# Changing a minibinder against a methyltransferase domain

The binder covers a patch of helix, loops and strands in the C-terminal part of a methyltransferase domain-containing protein from Gammaproteobacteria. Acidic side chains dominate the helix and loops, while the adjoining strand offers threonine, valine and leucine. The 69-residue minibinder meets this surface with its second and third helices.

Target sequence: MNSAPPSFFVSNHIDLIRAGGRVLDLACGNGRHTRMLLEKGFEVTAVDIKVDGISDISDHPRLTSLELDMEQAGDPWPLPNYPTKRFDGIIVTNYLHRPQFPHIAASLAAEGILVYETFMIGNEKYGKPSNPSFLLREDELTEAFESLTVLDFEQGFRDSPSPAMVQSLCARAD

Starting binder: QPPDRPISEFTLDDLRDYLAANPEALERYGAEFKVLQRLAEKAQEGDPNAARRFRKQIRRLRARLAAMQ

Structure prediction before any mutation:
């Protein structure tokens, strides 16, 4: 079975990332963004608690897949080689673990691009996630990443690919 | 159209006028300015966190625009 298509918001902003740069796909799932990033020539680190959904591309020369519990107690950022290796881009979709916010920001190289898109308050009437701890508050990403320069920001109702309340940020590190 | 005062003294209206007159600055910081406008609106409604963020972010935008010159 093929993975879902990439997010429109992510697709529209990945060209801001330095060509051929190193990109983190955090909570990559079945690799809908990992696959797009590899096709575009990026070096990709794909991280998820389970990476069997990208096993078909595991031998790609520009892919590093890491099966990690990024929510383990006492270490909110267990990536190897942190802080010495930074990313020219970080993609986070459909994933929210707030203790990671400062580490995401710190992991960007100079001029690095963050693209973050996930569900926000109000989504509980459309489906999952419905637990408030997995829903962004209004404007939360602009507050969490206020040390970065906002390049684009959207929030509210989206009817495609399915009805949801979503917040999307693209931001650049200095 | 561009404000007469130094960038370090720009009001929110001055920032709007400056960005409208300077396409490179608008391209680079237009989205940040929209966030700043939302903070101003929330601060006007009495949100103290928005007021704190507004003061921090307007100072930062002024500095960034000054650095482009």
């Amino acid at each position: 079975m093929n993975s879902a298509p990439p997010s429109f918001f992510v697709s529209n902003h990945i060209d801001l990332i330095r060509a051929g740069g190193r990109v983190l796909d955090l909570a990559c799932g079945n690799g809908r963004h990992t696959r797009m990033l590899l096709e575009k020539g990026f070096e990709v680190t794909a991280v998820d608690i389970k990476v069997d959904g990208i096993s078909d591309i595991s031998d790609h020369p520009r892919l590093t897949s890491l099966e990690l519990d990024m929510e383990q107690a006492g270490d909110p950022w267990p990536l190897p080689n942190y802080p010495t290796k930074r990313f020219d881009g970080i993609i986070v979709t459909n994933y929210l673990h707030r203790p990671q916010f400062p580490h995401i920001a710190a992991s960007l190289a100079a001029e690095g691009i963050l693209v973050y898109e996930t569900f926000m308050i109000g989504n509980e009437k459309y489906g999952k996630p419905s637990n408030p701890s997995f829903l962004l508050r209004e404007d939360e990403l602009t507050e969490a990443f206020e040390s970065l320069t906002v390049l684009d920001f959207e929030q509210g109702f989206r009817d495609s690919p399915s009805p949801a309340m979503v917040q999307s940020l693209c931001a650049r590190a200095d | 159209q561009p404000p007469d005062r130094p960038i370090s003294e720009f009001t929110l209206d001055d920032l709007r006028d400056y960005l409208a007159a300077n396409p490179e600055a608008l391209e680079r910081y237009g989205a940040e300015f929209k966030v700043l406008q939302r903070l101003a609106e929330k601060a006007q409604e009495g949100d103290p966190n928005a007021a704190r963020r507004f003061r921090k972010q307007i100072r930062r935008l002024r500095a960034r625009l000054a650095a482009m010159q």

All structures and effects on binding here are a model's predictions, presumably reasonable but not measured. Each design is made from, and compared with, the best one so far, called the baseline.

## 1. R53E

Binder R53, on helix 3, hydrogen-bonds to the side chain and backbone of target T142, rests on E143 and forms a salt bridge with E146. The predicted effect of glutamate here is strongly negative. No reliable pose emerges, probably because an acid now faces the acids that arginine complemented.

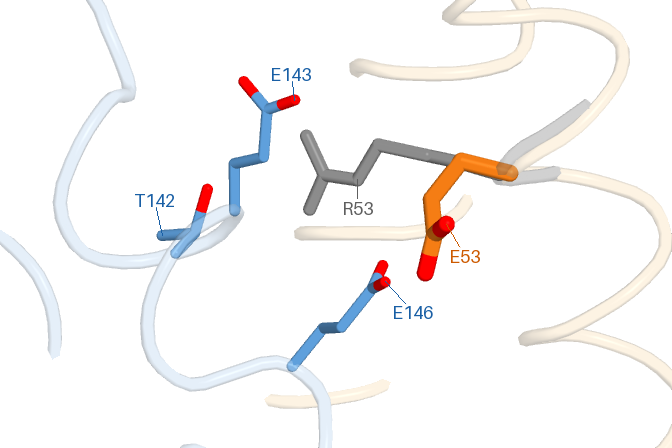
R53E laid onto the baseline pose near T142, E143 and E146, with the old side chain gray, the new one orange and target residues blue. These views use one predicted model apiece and draw its polar contacts as dashes; only those that persist from model to model count as bonds in the text.

## 2. A31Q

The small A31 of binder helix 2 sits against target V150 and L151. With glutamine, the design comes out behind in the prediction. Q31 keeps those contacts and reaches D152, but a longer, polar side chain may fit poorly so near the strand.

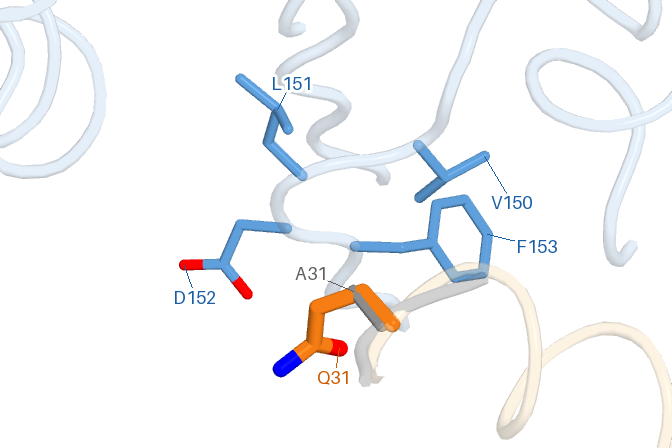
A31Q beside target V150, L151, D152 and F153.

## 3. K56E

On helix 3, binder K56 forms a salt bridge with target E146. Reversing its charge is computed to be unfavorable. E56 lies close to E146, so repulsion likely replaces attraction.

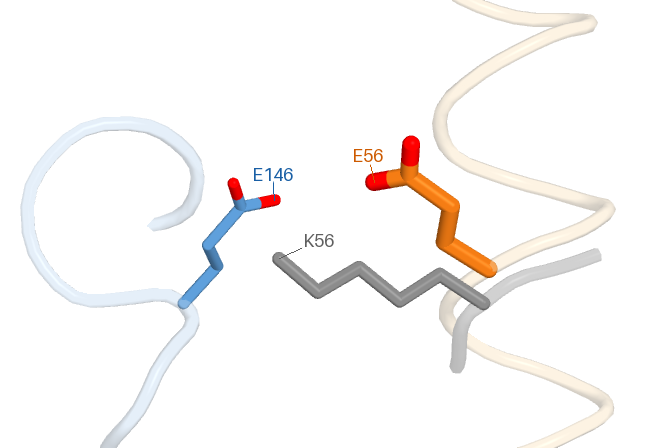
K56E with target E146.

## 4. A31L/R64L

Binder A31 touches target V150 and L151, while R64, late in helix 3, hydrogen-bonds to T149 and pairs with D174. The double change is predicted to be severely damaging, and the binder's placement becomes uncertain. Crowding at 31, the loss of polar contacts at 64, or both could be responsible.

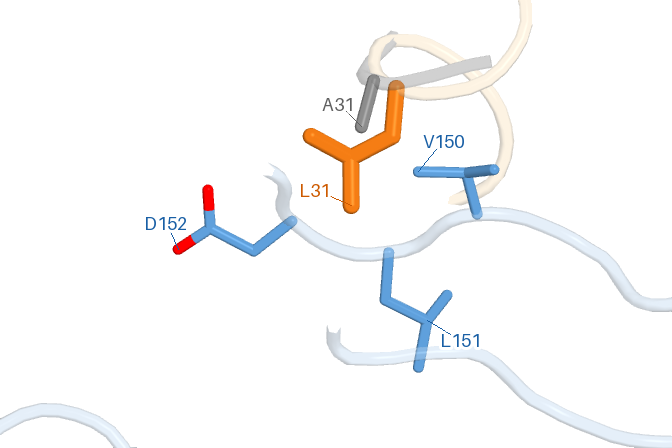
A31L superimposed on the baseline pose by target V150, L151 and D152.

## 5. R53Q

Glutamine replaces the binder arginine that engages target T142, E143 and E146. This design underperforms badly in silico and has no dependable pose. Since glutamine is neutral, avoiding repulsion seems insufficient: the site probably needs arginine's charge, reach or both.

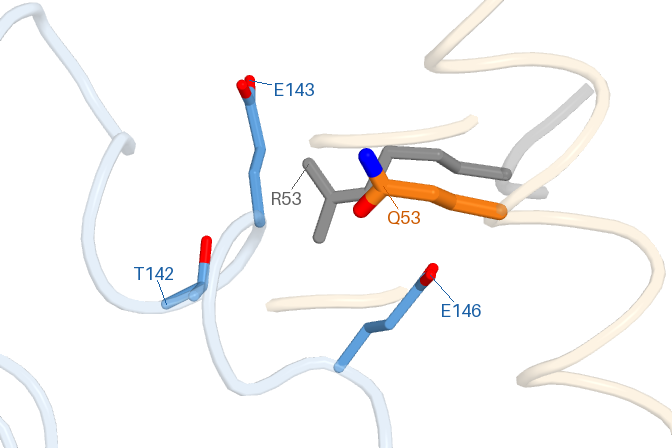
R53Q with target T142, E143 and E146.

## 6. Q57D/R60Y

Both positions on binder helix 3 donate hydrogen bonds to the target backbone, Q57 at E146 and R60 along E146, S147 and L148. R60 also leans on S147. The pair is computed to be highly unfavorable, leaving no trustworthy complex. Aspartate cannot donate to backbone carbonyls, and tyrosine poorly imitates arginine's spread of donors, so either might be the cause.

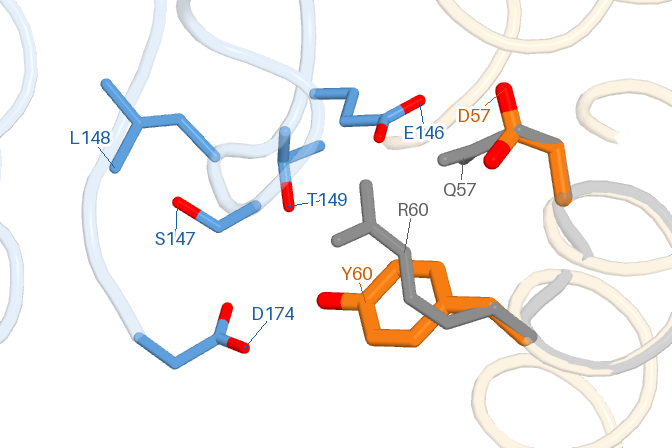
Q57D/R60Y overlaid on the baseline pose along target E146 to T149 and D174.

## 7. R28H/R60G

Binder R28, on helix 2, lies near the like-charged target R172, and R60 holds the backbone from E146 to L148. The design falls far behind in the prediction, with no settled binding mode. Glycine removes the side chain that grips the loop and tends to weaken helices, though histidine may share the blame.

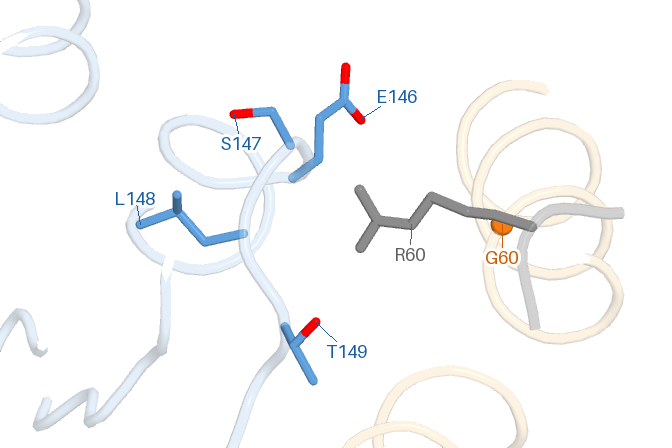
R60G beside target E146, S147, L148 and T149.

## 8. K42Y/N49K

Binder K42, on helix 2, forms salt bridges with target E138 and D139, and N49, on helix 3, hydrogen-bonds to E143. The predicted effect is negative. Y42 hydrogen-bonds to the same acids, while K49 lies against E143 and pairs with its charge. Perhaps the new salt bridge does not repay those given up, but the changes cannot be judged separately.

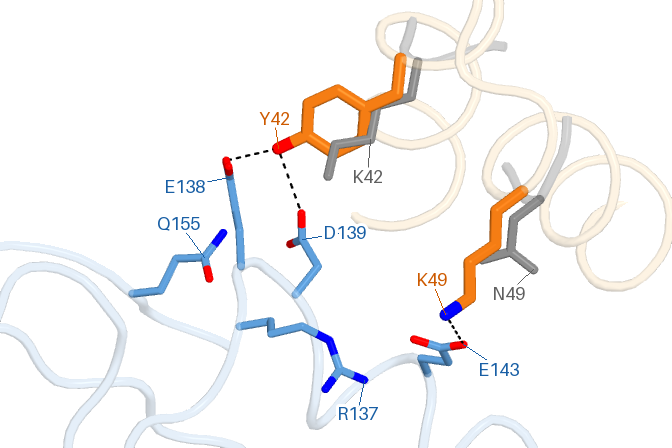
K42Y/N49K with target E138, D139 and E143.

## 9. V35F

Binder V35, on helix 2, nestles against target T142 and V150. Phenylalanine is predicted to be very damaging. The model cannot place this binder with confidence, which suggests that a rigid aromatic ring is too bulky for the space.

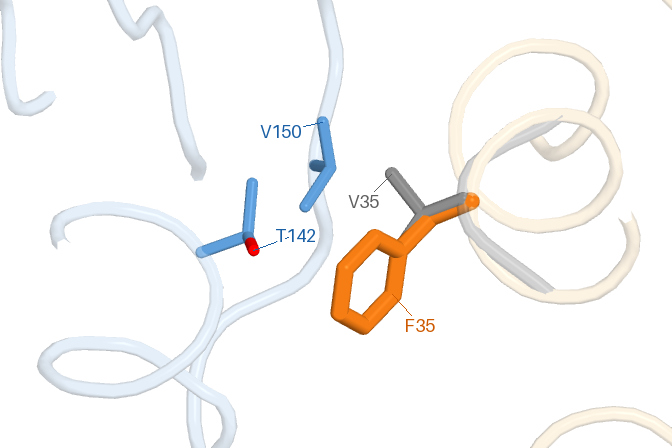
V35F laid onto the baseline pose next to target T142 and V150.

## 10. R60K

Lysine takes over from the binder arginine that bonds to the backbone of target E146, S147 and L148. It is predicted to be tolerated, leaving the design about level with the baseline. K60 retains only the bond to E146, so a long, positive donor may suffice without arginine's full network. The baseline keeps R60.

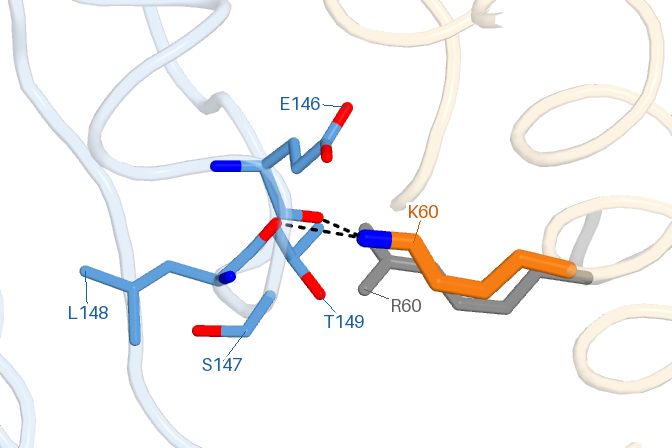
R60K along target E146, S147, L148 and T149.

## 11. A31L/R38E

On binder helix 2, A31 meets target V150 and L151, and R38 forms salt bridges with E138 and D139. Together the changes underperform by a wide margin in silico, and no credible pose remains. Glutamate would face an acidic loop, but leucine at 31 is again a suspect too.

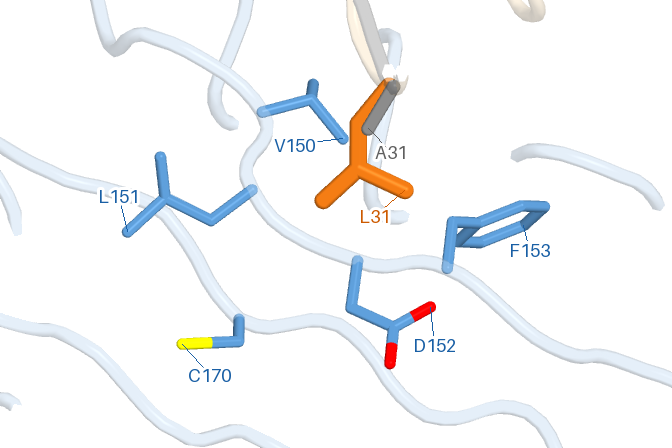
A31L overlaid on the baseline pose near target V150, L151 and D152.

## 12. E32Q

Binder E32, on helix 2, rests against target T149. Its neutral counterpart is predicted to be strongly advantageous. Q32 now lies against V150 and hydrogen-bonds to its backbone, and the two main chains also form a hydrogen bond. Elsewhere, binder R28 gains a salt bridge with target E111 and contact with R172, while N49 lets go of E143.

An amide can donate hydrogen bonds where a carboxylate cannot, and it removes a negative charge from beside an acidic surface. Both plausibly help. This design becomes the baseline.

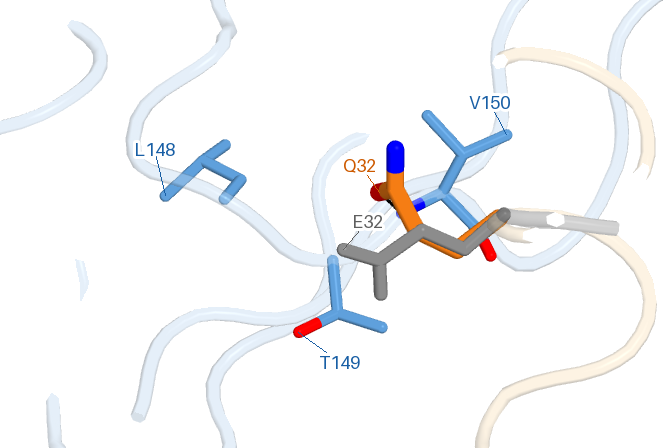
E32Q with target L148, T149 and V150.

## 13. R64Q

Binder R64 hydrogen-bonds to target T149 and forms a salt bridge with D174. The computed effect of glutamine is roughly neutral. Q64 hydrogen-bonds to both partners, although binder R28 loses its contacts with E111 and R172. A polar donor appears adequate here even without charge. R64 stays in the baseline.

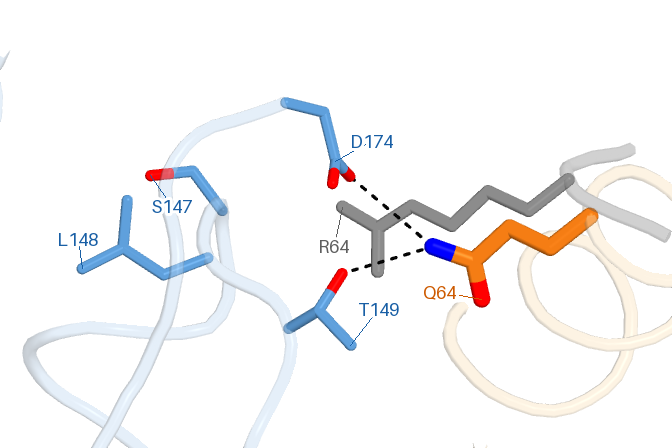
R64Q near target T149 and D174.

## 14. A31L/R52A

Binder A31 adjoins target V150 and L151, and in the current baseline R52, on helix 3, pairs with E143. This design comes out far behind in the prediction, without a convincing pose. Every design carrying L31 has fared this way, which points to crowding, but leucine never appears alone and the missing salt bridge may also matter.

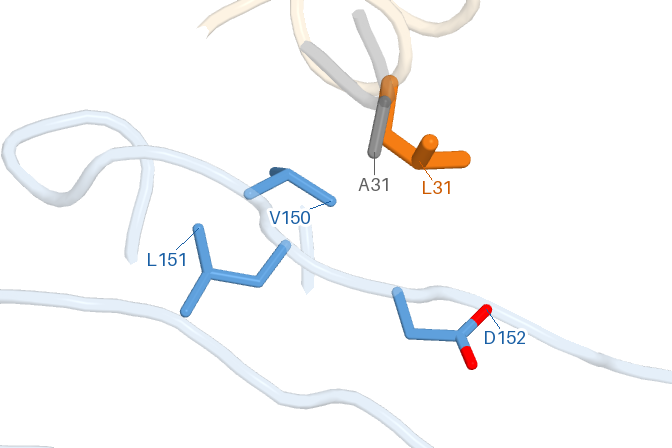
A31L beside target V150, L151 and D152.

## 15. R53N

Asparagine replaces binder R53, with its bonds to target T142 and E146 and its contact with E143. The predicted effect is heavily negative. N53 only grazes E143 and E146. Binder Q57 also loses its bond to the E146 backbone, and R28 its hold on E111 and R172. Like glutamate and glutamine, asparagine lacks the length and positive charge that this site seems to require.

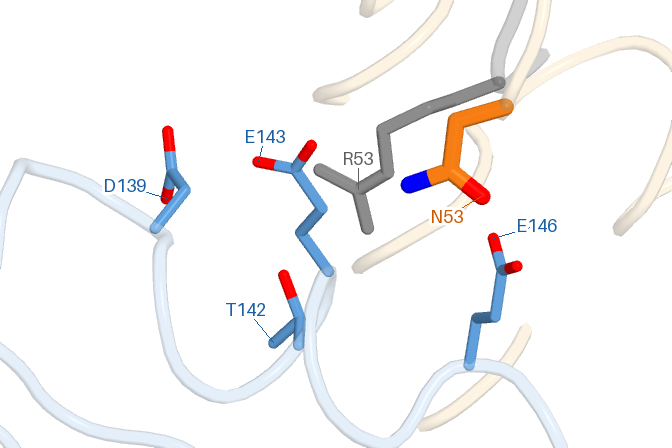
R53N with target D139, T142, E143 and E146.

## 16. R52Y/R60Y

Binder R52 forms a salt bridge with target E143, while R60 bonds to the E146 backbone and touches S147. Tyrosines at both positions are computed to be very unfavorable, and the pose is unresolved. Trading flexible cations for neutral rings probably suits this acidic region poorly, though neither change is isolated.

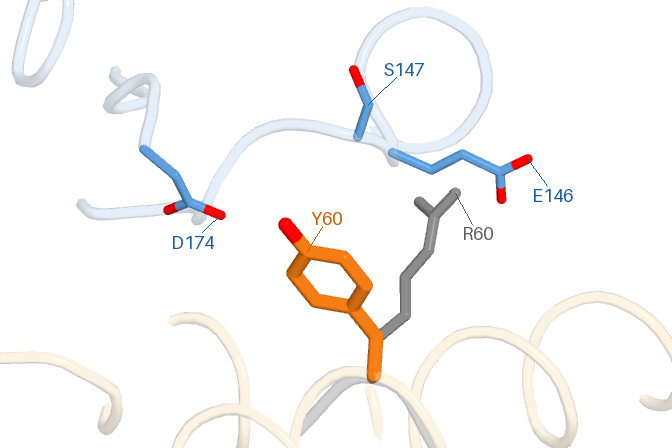
R60Y superimposed on the baseline pose near target E146, S147 and D174.

## 17. A31G/R64K

Binder A31 contacts target V150 and L151, and R64 engages T149 and D174. The pair outperforms the baseline in silico. G31 is barely in contact with the strand, while K64 lies against D174, keeping the salt bridge but not the bond to T149. Binder R28 gains a hydrogen bond, involving backbone, with target R172.

Glycine may let helix 2 settle more comfortably, consistent with the poor showing of larger residues at 31, but lysine could equally contribute. Both changes are carried forward.

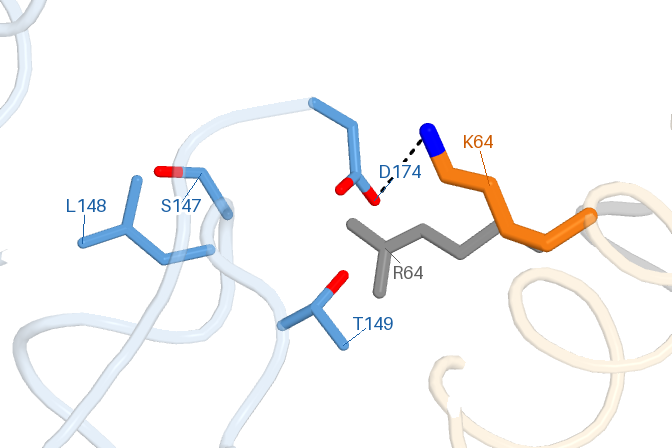
R64K with target S147, L148, T149 and D174.

## 18. V35L/K56R

Binder V35 sits against target T142 and V150, and K56 pairs with E146. The design comes out ahead in the prediction. L35 contacts T142 but not V150, and R56 preserves the salt bridge. Binder Q32 shifts its packing from V150 to T149, and R53 adds packing against T142.

Leucine favors helices more than valine and is more flexible than phenylalanine, while arginine offers a broader charged group than lysine. Either could explain the gain, and both are kept.

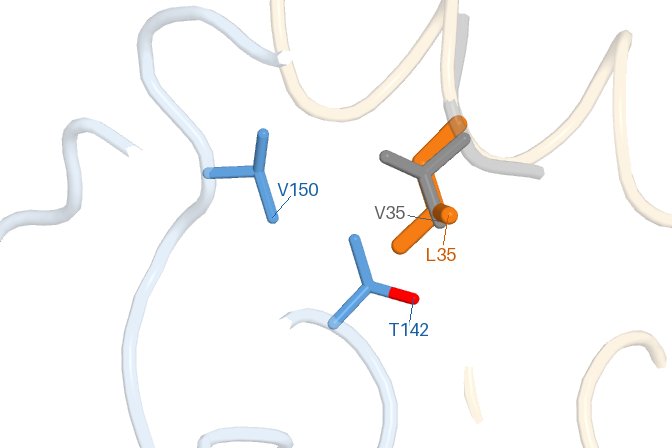
V35L beside target T142 and V150.

## What the target favors

The best design carries A31G/E32Q/V35L/K56R/R64K. It comes out far ahead of the start in the prediction, with a confidently modelled interface.

Final binder: QPPDRPISEFTLDDLRDYLAANPEALERYGGQFKLLQRLAEKAQEGDPNAARRFRRQIRRLRAKLAAMQ

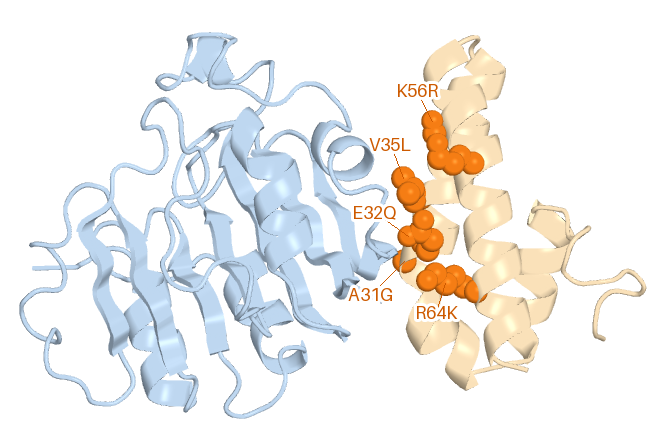
The final complex, with the target pale blue, the binder pale orange and side chains that differ from the start as orange spheres.

Across the acidic surface, the predictions favor long, positive side chains. Binder R53 has the clearest support, since it spans target T142, E143 and E146 and every replacement tried is very costly. Position 56 needs a cation for E146, and R38 and K42 supply the same for E138 and D139. Arginine or lysine at 60 holds the E146 backbone. Position 64 accepts a polar donor for D174, with lysine in the best design, and R28 pairs with E111 and D174.

Along the target strand, they favor a close, uncharged fit: binder Q32 bonding to the V150 backbone, Y29 resting on T149, and glycine or alanine at 31. Nearby, position 35 suits valine or leucine against T142.

The predictions argue against acids at binder positions 32, 53 and 56, shorter neutral residues at 53, phenylalanine at 35 and added bulk at 31. From paired changes only, they also caution against glutamate at 38 and tyrosine or glycine at 60.